# A nanobody against the UPF0102 protein PTD2_07269

Target, from Alteromonadales: MNWFSTVFQNSRDKGQYYEQLAQKYLISQGLTPVTCNFWCKLGEIDLIMQDKKTWVFIEVKYRKSQRYGGANVAFTTQKQQRLRRAIEHYIQLNQLQNSPLRVDFIAINGQNPYQFNWFKNVL

Starting nanobody: QVQLQESGGGLVQAGGSLRVSCAASGRDSRMDIAAWFRQAPGKEREFLAAMLTEDKPKYGDSVRGRFTISRDYAKNSVDLQLDGLRPEDTAVYYCAALIFYRSGGTWYMEEYWGQGTQVTVSS

Computed backbone of the complex, before any changes:
């Protein structure tokens, strides 16, 4: 068990910190941060970033074990539908209807070291 | 390849203050996420504080507002200011950090620990 997990009390708090880790990773890969944790009645977007002019909406998932596919298989159809609705709301609020966009998925697996897998264009 | 080094420990009288410092060296040694712990003889290692995002600290319950974590970008260090010290604060103080690296085309994040610095508070 790493120190990172020992400072949190529940899975939601841990999820927020894994979202921050994913953001740091994506910055190192050349993406520009915009916003973390966009919330609306229809759903939540974990990260919003830009890859040059493209708006990138990112779902992040962590699994300690890679058994049963680990985090790589955690992006279910139900979660995809909620994410799509939240993205549509964000687009309307920010008038991004004509902007290039995509949806990416970050899977973080294991513990010390953590392995990062980046799946582009998953919707 | 990454090394963490604590410094600034020593002997201080009760009510006094110390500043302990954690510096990283080596390739790709940025401490974007770092934490301080302590361990007194016969006790479990205790979480004190973490720097998890840009200058946004998190404190453990036992800190009670006496300890302050800060980042020094010029020295690539994360420091812990220890104020109002008591004999019960006597312990080895440890730094930990999460560091990104690439190996075999895959990105990883790994936990590193320093060797610790002794803080001794006399009555």
């Amino acid at each position: 068990m790493n120190w990172f997990s020992t400072v949190f009390q529940n899975s939601r708090d841990k999820g927020q910190y894994y979202e921050q880790l994913a953001q740091k990773y994506l910055i190192s890969q050349g993406l520009t941060p915009v916003t973390c944790n966009f919330w609306c009645k229809l759903g939540e977007i974990d990260l919003i970033m830009q890859d040059k002019k493209t708006w990138v909406f990112i779902e992040v998932k962590y699994r300690k074990s890679q058994r049963y596919g680990g985090a790589n298989v955690a992006f279910t159809t139900q979660k995809q539908q909620r994410l799509r609705r939240a993205i549509e709301h964000y687009i309307q609020l920010n008038q991004l209807q004509n902007s290039p966009l995509r949806v990416d998925f970050i899977a973080i697996n294991g513990q010390n070291p953590y392995q990062f897998n980046w799946f582009k264009n998953v919707l | 390849q990454v090394q963490l080094q604590e410094s600034g420990g020593g002997l201080v009288q009760a009510g006094g203050s110390l500043r302990v410092s954690c510096a990283a060296s080596g390739r790709d040694s940025r401490m974007d996420i770092a934490a301080w712990f302590r361990q007194a003889p016969g006790k479990e290692r205790e979480f004190l504080a973490a720097m998890l995002t840009e200058d946004k600290p998190k404190y453990g319950d036992s800190v009670r507002g006496r300890f302050t974590i800060s980042r020094d970008y010029a020295k690539n260090s994360v420091d812990l200011q220890l104020d109002g010290l008591r004999p019960e604060d006597t312990a080895v103080y440890y730094c930990a950090a999460l560091i990104f690296y690439r190996s075999g085309g895959t990105w990883y994040m790994e936990e590193y620990w320093g060797q610790g610095t002794q803080v001794t508070v006399s009555s």

The site combines a helical surface (target W3, F4, V7, F8 and Q20 to Q29) with a strand (target Y114 to F116) and the loop before it. The binder's framework, CDR1 and CDR2 meet the helices, while its CDR3 reaches both helices and strand. Numbering is sequential along each chain, with no antibody scheme.

All structures and binding effects described here come from prediction, not from laboratory measurement. Each design mutates the parent, the best binder so far.

## The strand and adjoining helices

Q: Binder T53 touches target Q20, T106 touches Q115, W107 meets Y25, Q29 and F116, and M109 meets L21, Y114 and F116. What follows from T to S at position 53, T to F at 106, W to R at 107 and M to F at 109?

A: Predicted binding is reduced, and the binder cannot be placed reliably. Replacing the large nonpolar contacts at 107 and 109 may be responsible, but the four mutations cannot be separated.

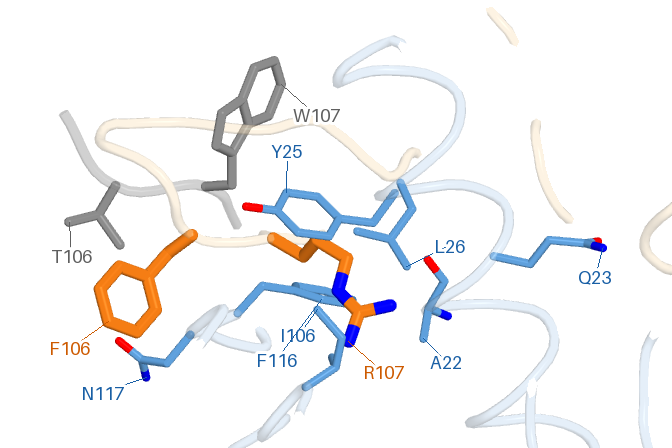
W to R at 107 and T to F at 106, laid onto the parent's pose near target Y25 and F116, with old side chains gray, new ones orange and target residues blue. Here and below, any dashes link polar atoms that lie close in one sampled model; the discussion ignores those that don't recur across predictions.

Q: What about T to I at position 106 alone, against target Q115?

A: Predicted binding is essentially unchanged. Isoleucine keeps the contact, suggesting that the threonine hydroxyl is dispensable.

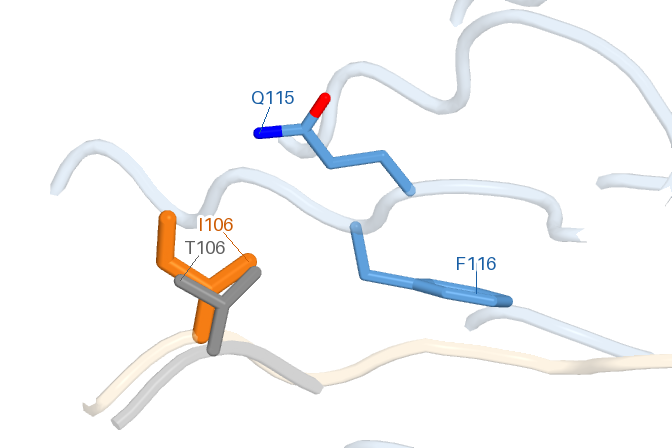
T to I at 106, beside target Q115 and F116.

Q: Binder D32 grazes target K24, L52 rests on F8, Y101 grazes P113, and Y108 covers P113 and Q115. What happens with D to G at position 32, L to W at 52, Y to L at 101 and Y to R at 108?

A: This is a poorer predicted binder, with an uncertain pose. Tryptophan might crowd target F8, or arginine might cover the proline less well than a ring does.

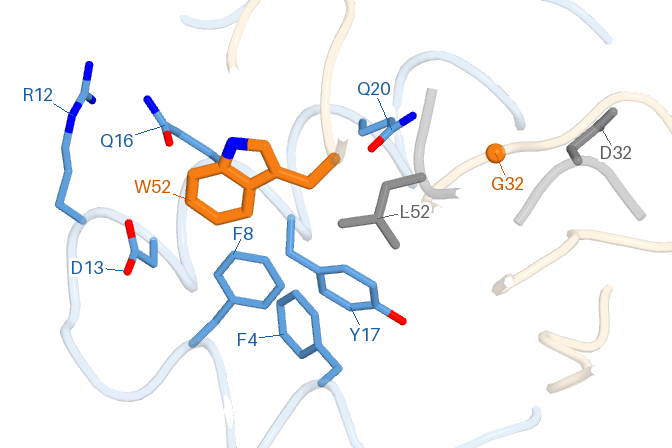
L to W at 52 and D to G at 32, with target F8, Y17 and Q20.

Q: Binder A34 hardly reaches target W3, while F100 lies against K24, Y25 and F116. How does A to V at position 34 with F to A at 100 fare?

A: The pair is predicted to impair binding, and no dependable pose emerges. Alanine probably leaves a gap beside the target's rings, though the valine may also matter.

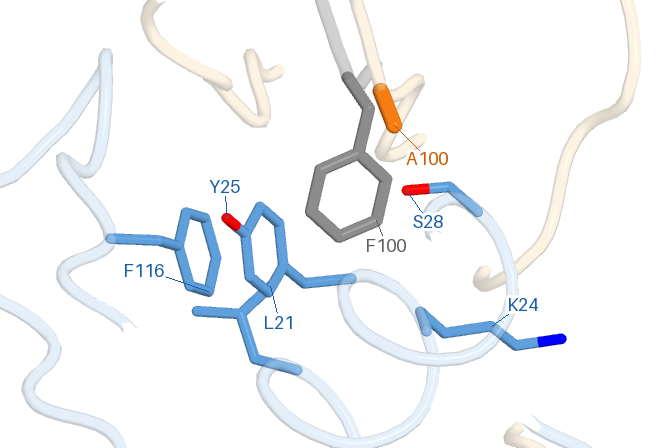
F to A at 100, among target K24, Y25 and F116.

## Around target P113 and K24

Q: Binder E110 lies against target P113. What does E to Q at position 110 do?

A: It is predicted to improve binding, and this design becomes the parent. Glutamine makes the same contact, so the contacts do not explain the gain. A neutral amide may cost less than a charge to shield from water beside proline.

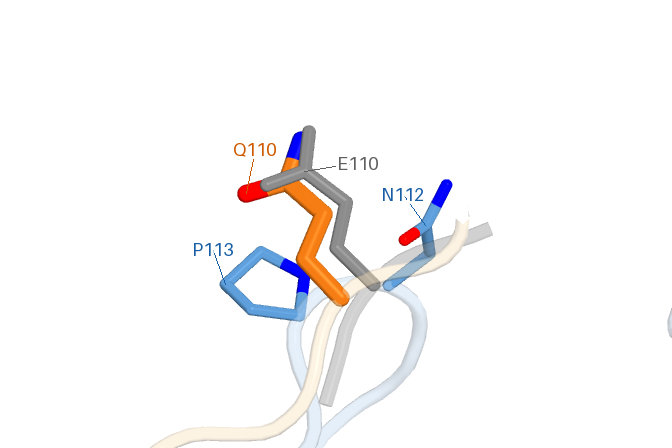
E to Q at 110, beside target N112 and P113.

Q: In this parent, binder T53 touches target K24, and P57 has no lasting contact. What comes of T to W at position 53 and P to T at 57?

A: Predicted binding is reduced, leaving the binder's placement unclear. Tryptophan may be too bulky against the helix, or losing proline may alter the loop.

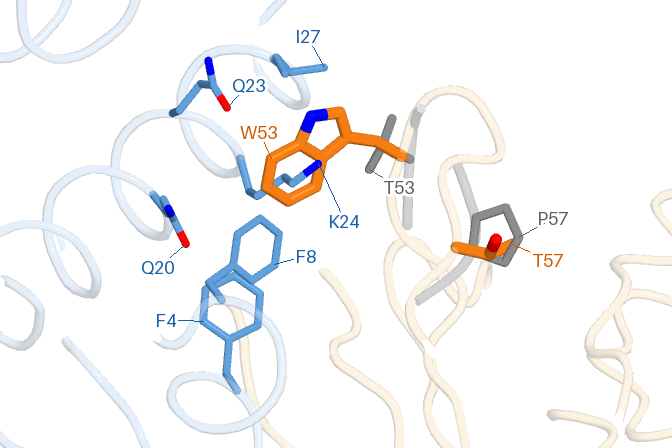
T to W at 53 and P to T at 57, laid onto the parent's pose near target F8, Q20 and K24.

Q: With binder T53 on target K24 and Q110 on P113, what about T to R at position 53 and Q to Y at 110?

A: The design is a poorer predicted binder and has no reliable pose. Arginine could repel target K24, although the tyrosine cannot be ruled out.

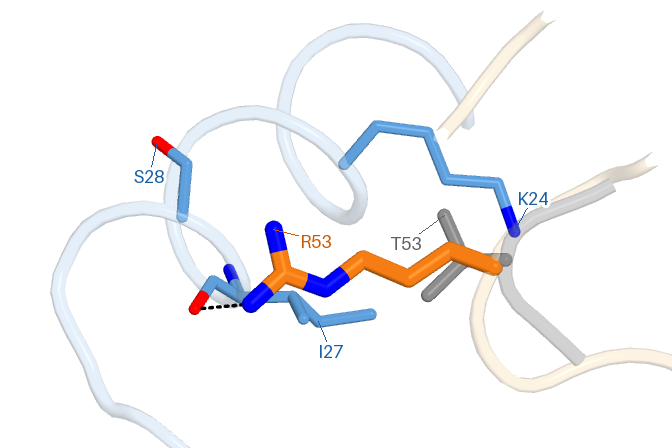
T to R at 53, near target K24, I27 and S28.

Q: Binder F100 contacts target K24, Y25, S28 and F116, and T106 contacts Q115. What follows from F to L at position 100 and T to I at 106?

A: Predicted binding is greatly improved, and both mutations carry forward. L100 keeps all those partners except S28, and I106 stays on Q115. Binder I33, L52 and T53 gain contacts with target Q20, while K58 loses a hydrogen bond to V7. Since I106 alone made little difference in an earlier parent, leucine is the likelier cause, perhaps letting the binder settle closer to the helix.

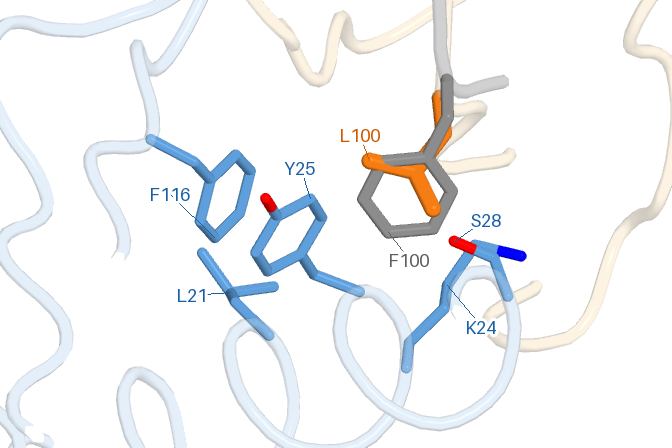
F to L at 100, among target K24, Y25, S28 and F116.

Q: Binder R30 brushes target K24, and P57 makes no persistent contact. What do R to N at position 30 and P to L at 57 do?

A: Predicted binding stays about level, so the parent remains. N30 hydrogen-bonds to target K24, but binder D32 loses its contact there, possibly an even trade. L57 finds no steady partner.

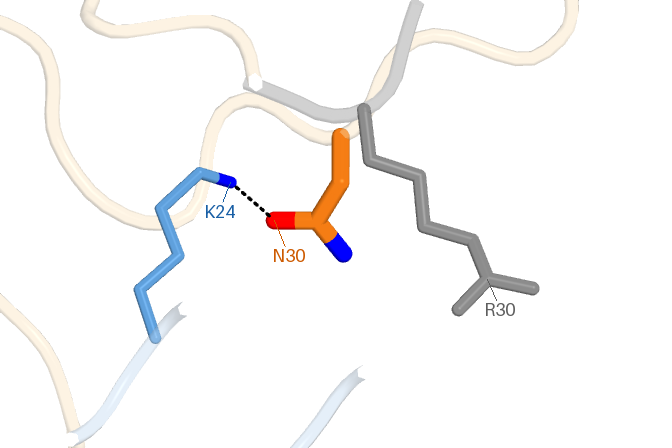
R to N at 30, beside target K24.

Q: What if R to N at position 30, by target K24, instead accompanies S to R at 103, which has no regular target contact?

A: Predicted binding is again about unchanged, and neither mutation is kept. Neither new residue holds a contact, and small gains and losses occur elsewhere. The earlier hydrogen bonds from N30 therefore look fragile.

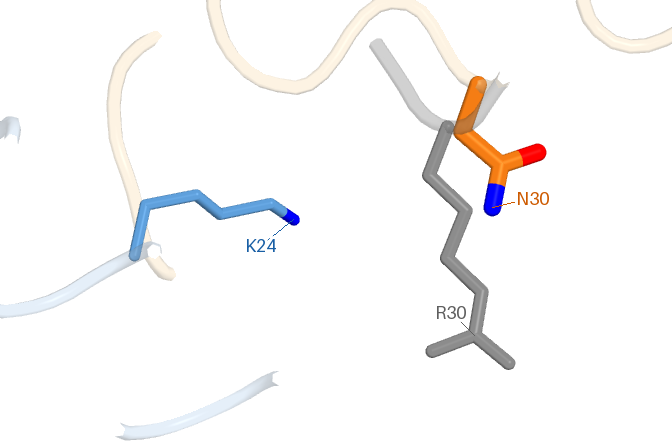
R to N at 30, with target K24.

Q: Binder L52 meets target F8 and Q20, W107 meets Y25, Q29 and F116, Q110 meets P113, and E111 hydrogen-bonds to W3 and N112. How do L to V at position 52, W to L at 107, Q to W at 110 and E to H at 111 fare?

A: They are predicted to impair binding severely, and no credible pose is found. Two nonpolar side chains shrink, and the carboxylate that accepts a bond from the target W3 backbone disappears. Any of the four mutations could contribute.

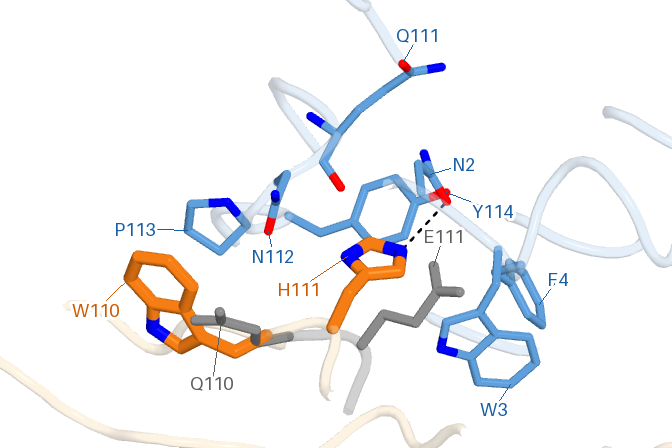
E to H at 111 and Q to W at 110, near target W3, N112 and P113.

Q: Binder M31 has no stable contact, L100 touches target K24, Y25 and F116, Y101 touches P113, and I106 touches Q115. What results from M to Q at position 31, L to T at 100, Y to V at 101 and I to V at 106?

A: This is a much poorer predicted binder. T100 only skims target K24, and V101 and V106 lose their partners. A backbone hydrogen bond from Q31 to target K24 and a salt bridge from binder K58 to target D13 apparently cannot replace the lost packing.

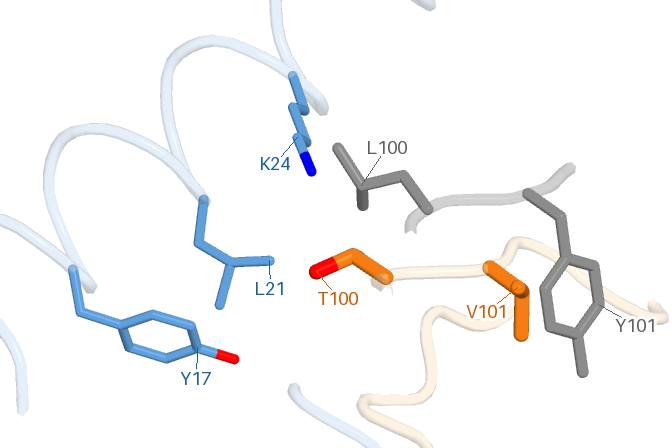
L to T at 100 and Y to V at 101, with the parent laid onto the new pose near target Y17, L21 and K24.

## CDR2 and the neighboring loops

Q: Binder K58 touches target V7, while K56, P57 and S103 have no consistent contact. What happens with K to I at position 56, P to L at 57, K to S at 58 and S to R at 103?

A: Predicted binding is improved, and all four enter the parent. Binder I56, S58 and A50 now press on target F8, L57 grazes it, and R103 stays free. Binder L52 gains target Y17, though T53 loses its hydrogen bonds to Q20. Replacing two lysines plausibly gives the F8 ring a better nonpolar seat, but no mutation is tested alone.

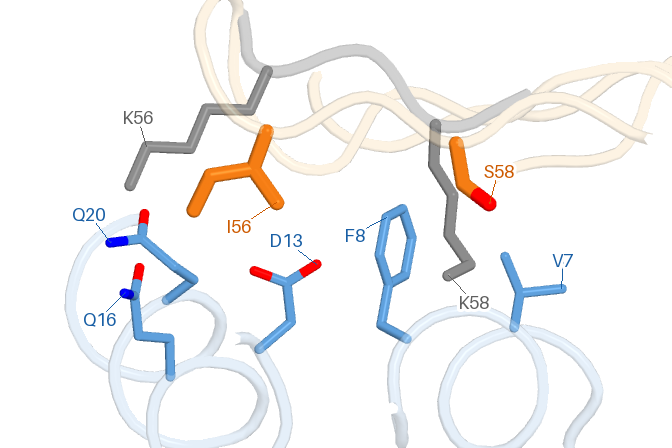
K to S at 58 and K to I at 56, with the parent laid onto the new pose near target V7 and F8.

Q: Binder T53 rests on target Q20. What does T to V at position 53 do?

A: Predicted binding is sharply reduced. Valine touches more of the target (Q20, Q23 and K24), but binder A35, A50 and L52 lose target F4, F8 and Y17, respectively. A methyl in place of the hydroxyl may suit this polar patch poorly and disturb the wider fit.

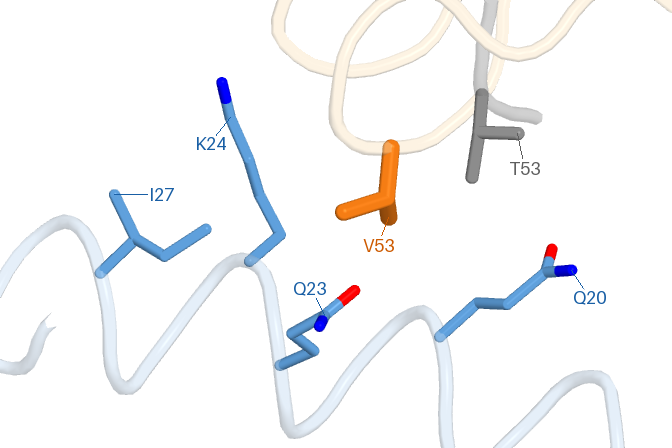
T to V at 53, beside target Q20, Q23 and K24.

Q: Binder I33 contacts target F4 and K24. What about I to V at position 33?

A: It is predicted to impair binding greatly. Valine keeps both partners and adds target W3, and new hydrogen bonds form elsewhere. However, binder A35 loses target F4, and A50 and S58 lose F8. Isoleucine's extra carbon may hold the spacing those contacts need.

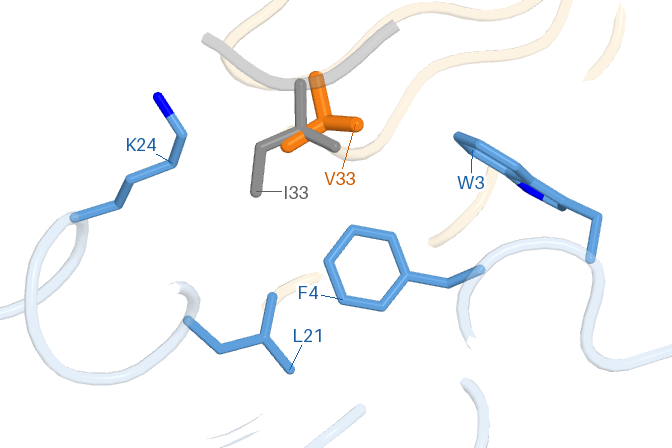
I to V at 33, among target W3, F4 and K24.

Q: Binder D32 touches target K24, I56 touches F8, L100 touches Y25 and F116, and I106 touches Q115. What follows from D to N at position 32, I to K at 56, L to F at 100 and I to N at 106?

A: The design is a far poorer predicted binder, without a trustworthy pose. Reverting 56 and 100 undoes parts of two earlier gains, a likely cause, though the asparagines may contribute.

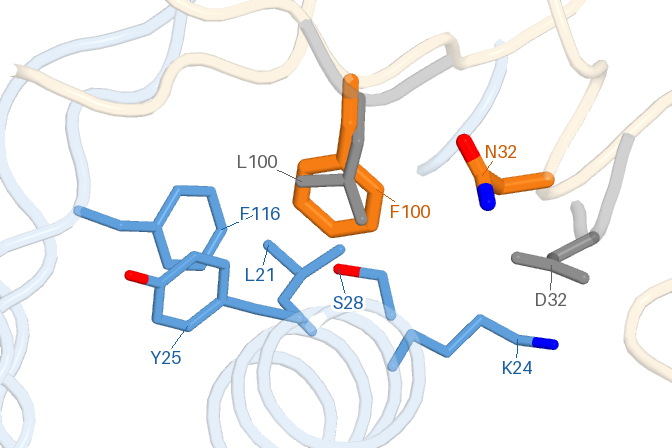
L to F at 100 and D to N at 32, near target K24, Y25 and F116.

Q: Binder A97 skims target F4, while M109 meets L21, Y114 and F116 and bonds backbone to backbone with Y114. How do A to V at position 97 and M to L at 109 fare?

A: Predicted binding is greatly reduced, and the binder shifts. L109 still touches target Y114 but loses L21 and F116, and its backbone bonds to N112 instead. V97 holds no contact. Branched leucine may lack methionine's reach, although valine could also drive the shift.

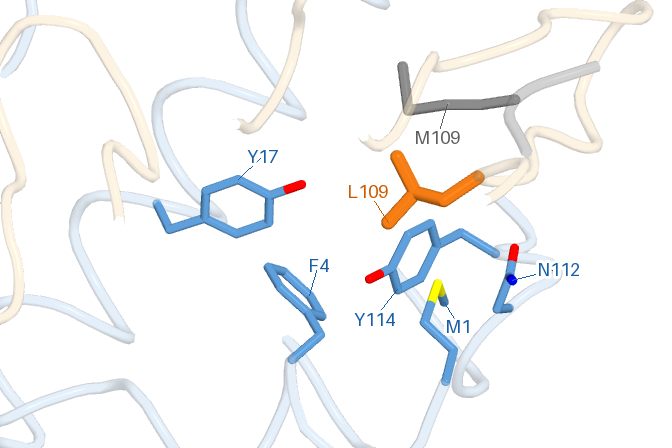
M to L at 109, with the parent laid onto the new pose near target F4, N112 and Y114.

## What the target wants

The best design carries I56, L57, S58, L100, R103, I106 and Q110. It is a far better predicted binder than the start, with a confidently modelled interface.

Its sequence: QVQLQESGGGLVQAGGSLRVSCAASGRDSRMDIAAWFRQAPGKEREFLAAMLTEDILSYGDSVRGRFTISRDYAKNSVDLQLDGLRPEDTAVYYCAALILYRRGGIWYMQEYWGQGTQVTVSS

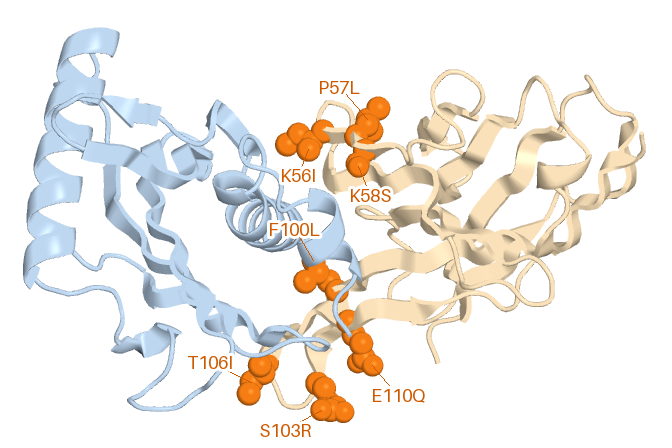
The final complex, with the target pale blue, the binder pale orange and side chains that differ from the start as orange spheres.

The predictions favor nonpolar cover for the target's aromatic residues. Binder I33, A35, F37, A96, L98 and W113 enclose target W3 and F4, while A50, L52, I56 and the small S58 surround F8. Leucine appears the best fit tried at binder position 100, against target Y25 and F116.

Along the strand, the predictions favor keeping binder W107 and M109, which combine large side chains with backbone hydrogen bonds, along with Y108 and E111, though each was changed only alongside other mutations. Neutral glutamine suits position 110 better than glutamate, and 106 accepts threonine or isoleucine.

The clearest things to avoid are shortening binder I33 and making T53 nonpolar. Added contacts at the rim, such as those to target K24, bring no predicted benefit when packing on the aromatic residues is lost.